# Substitutions in a minibinder against a Sphingosinicellaceae peptidoglycan endopeptidase

The starting design is a 66-residue minibinder that sets its β-strands and an adjoining loop against a peptidoglycan endopeptidase from Sphingosinicellaceae.

Target sequence, possibly one domain of the protein: MPRHSRHIDIARAARACVGTRCRVQGRVPGLALDCIGVAIAAAKGAGLSLSVPHDYCLSADNRDRLAAGLAGAGCLPRDGKPLAGDLALIAVAPAQHHLAVCCGDTFVHAHFGLGRVVEAPLPPEWTPAAWRFPET

Starting binder: MEHEVKATEDDDFVLARYLSDGRVFALKKTGEPTIFEQYSNPFKLTPVAIYEVFRKNGKFKIRRIN

Modelled complex:
């Protein structure tokens, strides 16, 4: 029974998504994902379940709605920088937010410009907010 | 500094999996056959790093060149 390898399983599941095509409301690993779809896939690969409505982020990418969705799914904010296995809520601009899975020094997320899920370091000017996945 | 990777093509991209730690970089092809672009900001098409992916002694290697 795994008990302290959860962050490893989350990172591994997130990395399995790299290269997957991405589009709005994509929730099918191997076919299409969006930023929340990546988080759901990472949780599923670690034996967790995130309960997020399919239409949750369709209208706008804003911090309050993303944070409310994370809290509603049972995620908890954490002080300090994201650690491997955390979610990162990222302000890319004042009214533009994004969600990524932290794998340590790199983050996995949907890149809408490229249409693919990528893993890369964050630009140093970004200050991600850390959120923990639910315990079970 | 160069690292061994498992490299597979996927359309306009190469997926480079580091054998050392399991990172998986999706790198966009350029007009040069061994030069690839890494992207991070999901709303921009400005690369954050440039990599060379090349064969050496039958193995794929990757190194950052900027």

In the binder's third strand, V24 makes a backbone hydrogen bond to target E119. Binder D10 and D11 form salt bridges with target arginines, and binder F13 lies against target L114 and R116. The binder loop from Y39 to L45 covers a patch that includes target H109, H111 and W126.

All structures and effects on binding are computed, not measured, and reflect how a predictive model judges the interface. Each variant is made from and compared with the best design so far, called the reference.

## V24E

Besides its backbone bond to target E119, binder V24 rests against target V18. If you make V24E, predicted binding goes down sharply. The model cannot place this variant reliably, perhaps because a charge is poorly tolerated beside the nonpolar target valine.

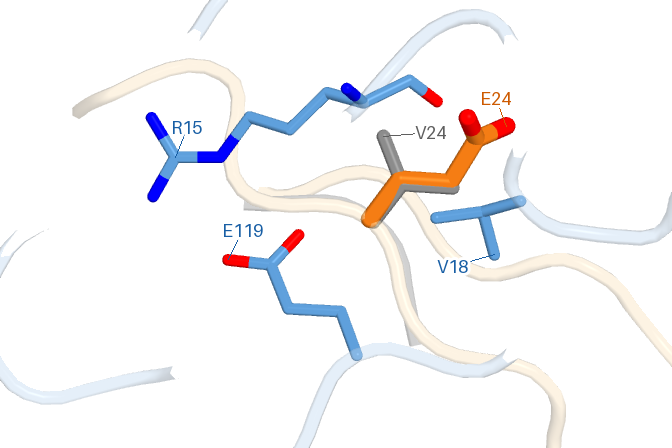
V24E laid onto the reference pose, with the old side chain gray, the new one orange and target R15, V18 and E119 blue. The close-ups each come from a single predicted structure, whose polar contacts are dashed; the text follows the consensus of the predictions, so the two can differ.

## P42Y

Binder loop residue P42 nestles among target H98, H111 and W126 and shares a backbone hydrogen bond with target G113. There is reason to expect that P42Y makes binding weaker. No dependable pose emerges; tyrosine may be too large for the site, and the loop loses proline's rigidity.

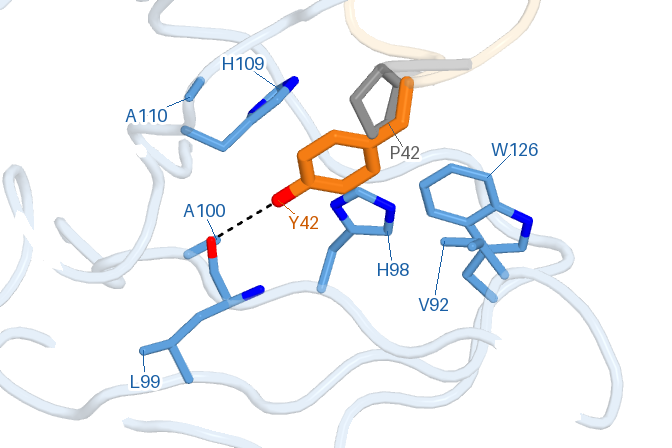
P42Y with target residues including H98, H109 and W126.

## L15I

In the binder's second strand, L15 lies against target G19. On evaluation, L15I is predicted to bind far more strongly than the reference. I15 only grazes target G19, while binder V24 gains contact with target R15. The β-branched isoleucine may suit the strand and help its neighbours settle. L15I is carried forward.

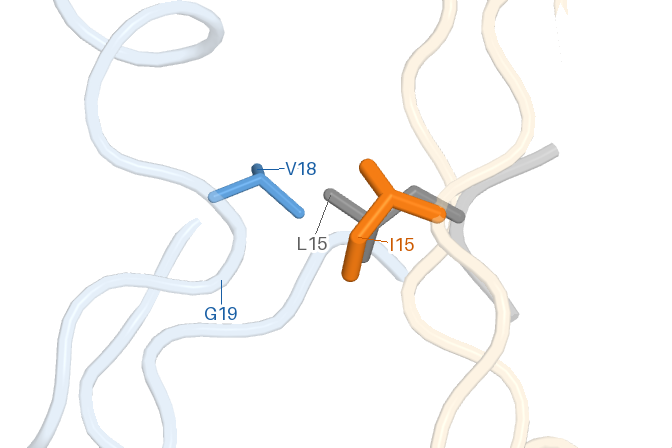
L15I beside target V18 and G19.

## Q38A

In the new reference, Q38 on the binder's fourth strand hydrogen-bonds to the backbone of target E119 and touches target A120. Under Q38A, modelled binding is much worse. Alanine keeps no lasting contact, and binder K44 loses a salt bridge to target E125, although binder P42 gains contacts. A methyl group probably cannot replace glutamine's reach and hydrogen bonding.

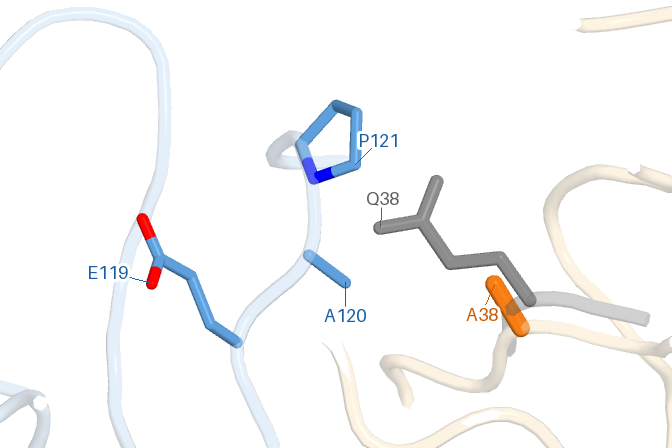
Q38A with target E119, A120 and P121.

## Q38S

Serine offers a short polar group where binder Q38 meets target E119 and A120. If you make Q38S, computed binding drops steeply. S38 has no stable hold on the target, the loop contacts rearrange, and the same salt bridge disappears. Together with alanine, this suggests that the position needs length, and that polarity alone is insufficient.

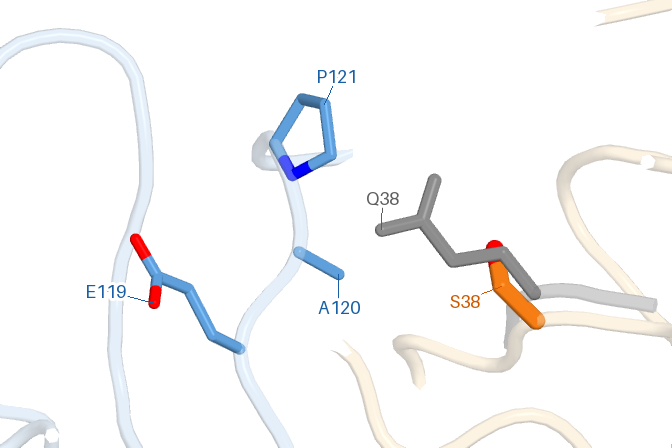
Q38S with target E119, A120 and P121.

## F13A

F13, in the binder's second strand, lays its ring against target L114 and R116. F13A can be expected to make binding much weaker. The variant has no well-defined placement, which suggests that the ring's broad surface helps anchor the binder.

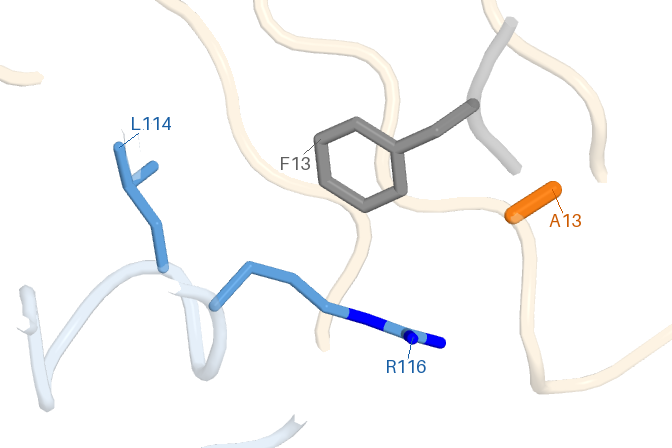
F13A beside target L114 and R116.

## A26L

A26, in the binder's third strand, only brushes target V18, V117 and V118. Once evaluated, A26L is modelled as binding more strongly than the reference. L26 presses against target R116 and V118, and the binder loop adds contacts with target H111 and G113. The larger hydrophobic side chain likely fills space that alanine leaves open. The reference becomes L15I+A26L.

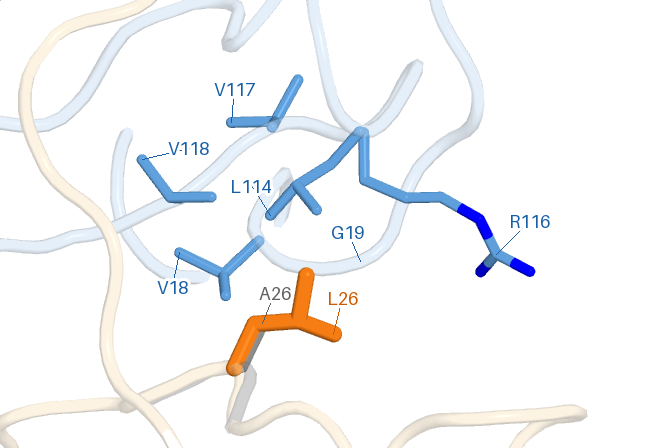
A26L with target residues including V18, R116, V117 and V118.

## S40M

Binder loop residue S40 hydrogen-bonds through its backbone to target H109, and also bonds to the backbone of target P121. Under S40M, predicted binding is essentially unaffected. M40 keeps the first bond and trades the second for packing along target A120 through P123. The two effects may cancel, and the reference keeps serine.

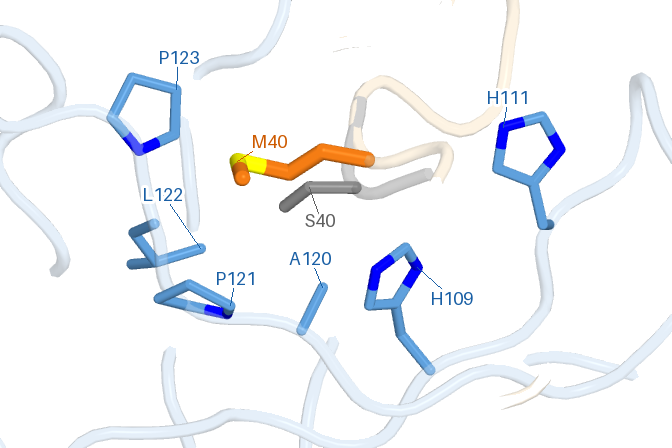
S40M with target H109, H111 and A120 through P123.

## F13Q

Glutamine replaces the binder ring that covers target L114 and R116. If you make F13Q, binding is predicted to fall a long way. The model settles on no trustworthy arrangement. A flexible polar side chain apparently cannot stand in for the flat, nonpolar ring.

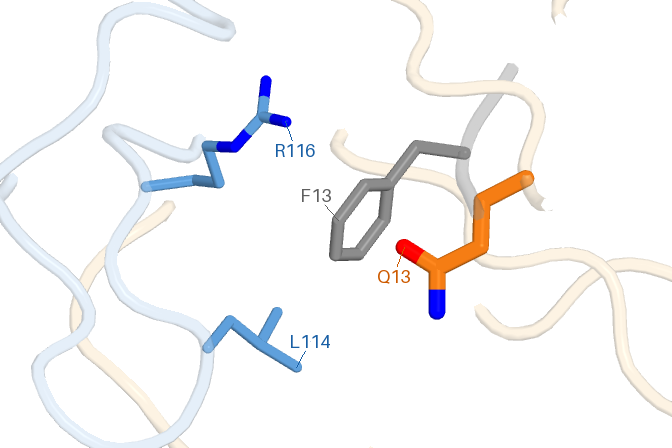
F13Q laid onto the reference pose, with target L114 and R116.

## D21Y

D21 sits in a binder loop, in glancing contact with target R15. There is reason to expect that D21Y makes binding neither stronger nor weaker. Y21 makes no persistent contact, but binder G22 gains a backbone hydrogen bond to target R15, and binder R23 a salt bridge to target D105. These bring no evident net benefit, and D21 stays.

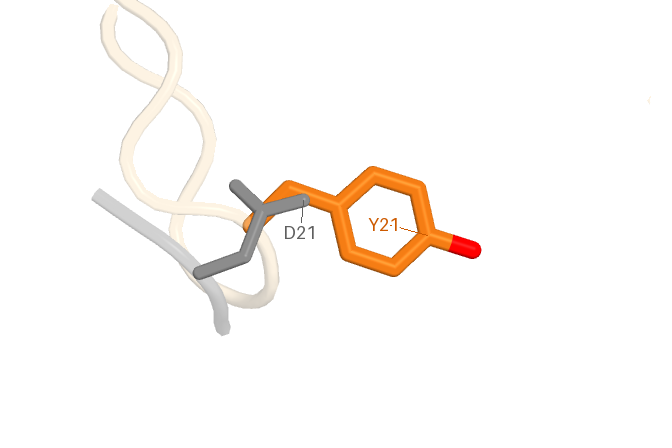
D21Y, with no target residue near enough to draw.

## V24Q

Binder V24 now touches both target R15 and V18, alongside its backbone bond to target E119. Evaluated against the reference, V24Q is predicted to bind more weakly. Q24 retains the V18 contact and the E119 bond, and hydrogen-bonds to the backbone of target R15. As with glutamate, the likely cost is losing a compact, nonpolar residue that favors a strand, with the neutral replacement doing less harm.

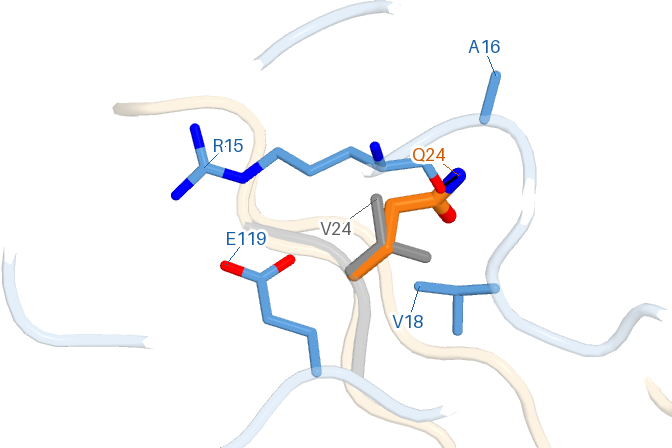
V24Q with target R15, A16, V18 and E119.

## D10P

D10, in the binder's first strand, forms a salt bridge with target R116. Under D10P, computed binding is far worse. Proline does not engage the target, and the binder shifts: its F13, I15 and V24 find new partners, while its D11 loses the bridges to target R21 and R116. Lost charge and a distorted strand may both contribute, and this variant does not separate them.

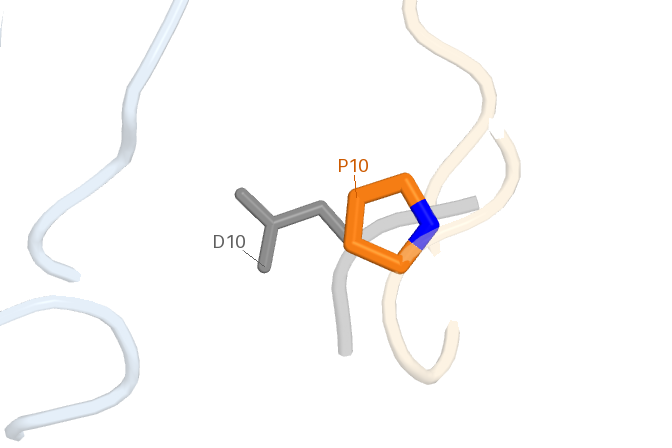
D10P with the reference binder laid onto the new pose and no target residue close enough to draw.

## K44R

Binder loop residue K44 makes only light contact with target H111 in this reference. If you make K44R, modelled binding goes down greatly. The variant's position on the target is uncertain. The charge is conserved, and the contacts do not explain so large an effect.

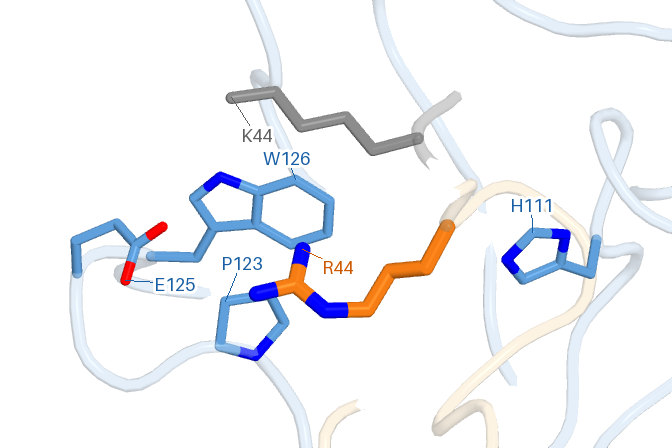
K44R laid onto the reference pose, with target H111, P123, E125 and W126.

## D21S

Serine replaces binder D21, which skims target R15. The expectation is that D21S makes binding far weaker. S21 has no consistent target partner, and binder R23 loses its packing against target E119. Since tyrosine is tolerated here, loss of charge alone cannot be the reason, and the cause remains unclear.

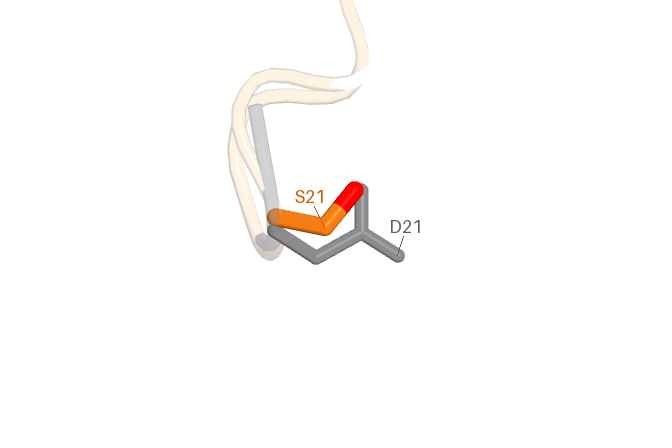
D21S with the reference binder laid onto the new pose and no target residue in drawing range.

## F13E

This substitution puts a negative charge where binder F13 meets target L114 and R116. On evaluation, F13E is computed to bind far more weakly than the reference. No reliable pose appears, despite the chance of pairing with the arginine. Alanine, glutamine and glutamate all point to a need for a large nonpolar surface here.

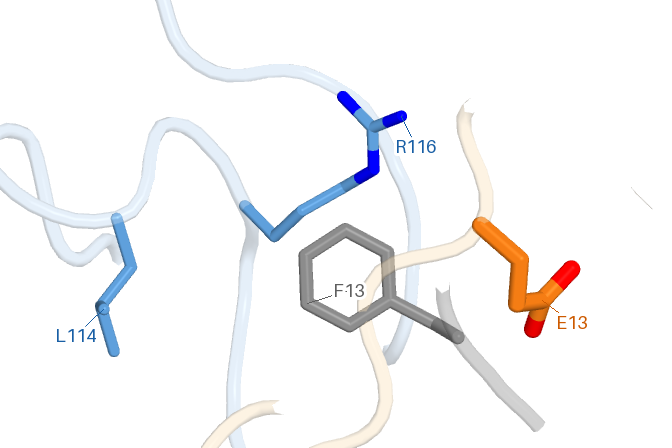
F13E beside target L114 and R116.

## F43E

Binder loop residue F43 leans on target V92, Q96 and F112. Under F43E, predicted binding is about the same. E43 just reaches target Q96, and neighbouring binder residues lose contacts with target H111 and G113. This ring seems to contribute less than its contacts imply, though the reference retains it.

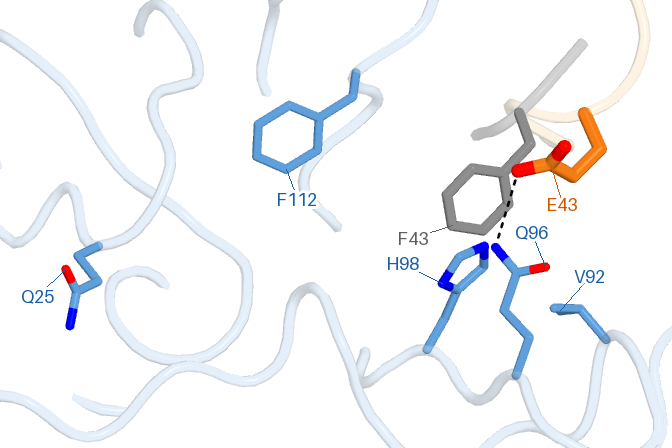
F43E with target Q25, V92, Q96, H98 and F112.

## D11W

Binder loop residue D11 forms salt bridges with target R21 and R116. If you make D11W, predicted binding roughly stays put. W11 has only marginal contact with either arginine. The bridges may be worth little, as is common where water competes for the charges. The substitution is not carried forward.

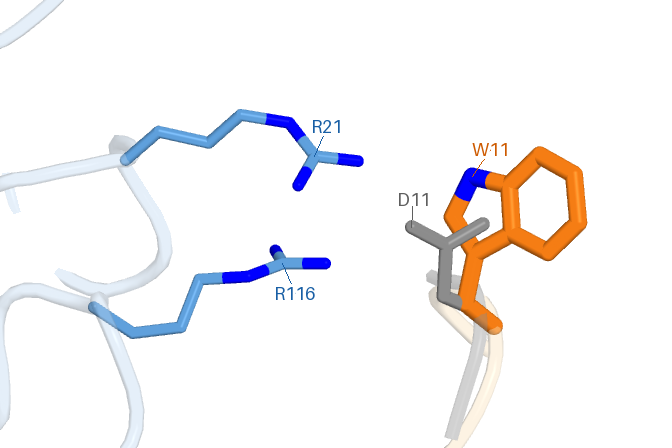
D11W beside target R21 and R116.

## K6E

K6, in the binder's first strand, has no sustained contact with the target. There is reason to expect that K6E leaves binding about as strong as before. E6 likewise stays out of the interface, which probably explains why reversing the charge matters so little. The reference keeps lysine.

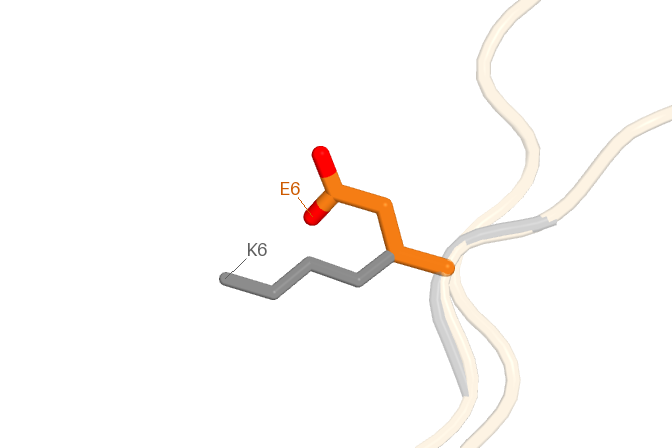
K6E, with no target residue near enough to show.

## L15I+A26L and what the target favors

The best design overall is L15I+A26L. Its interface is modelled with confidence, and it is predicted to bind far better than the starting design.

Final binder: MEHEVKATEDDDFVIARYLSDGRVFLLKKTGEPTIFEQYSNPFKLTPVAIYEVFRKNGKFKIRRIN

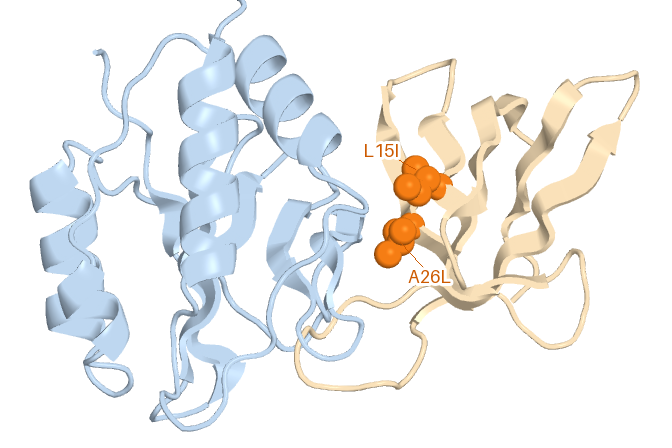
The whole final complex, with the target pale blue, the binder pale orange and the side chains from L15I+A26L as orange spheres.

The predictions favor nonpolar side chains on the binder's strands: phenylalanine at 13 against target L114 and R116, isoleucine at 15, valine at 24 beside target V18, and leucine at 26 against target R116 and V118. Around these, they favor binder D10 paired with target R116, the long side chain of binder Q38 reaching target A120, and the compact binder P42 among the target's histidines and W126.

Binder positions 6, 11, 40 and 43 each tolerate the one replacement tried, so a visible contact is not always a necessary one. The predictions argue against small or polar residues at 13, polar or charged ones at 24, short ones at 38, proline at 10 and a bulky ring at 42. They also disfavor K44R and D21S, a reminder that mild-looking substitutions with little direct target contact can still be costly in the model.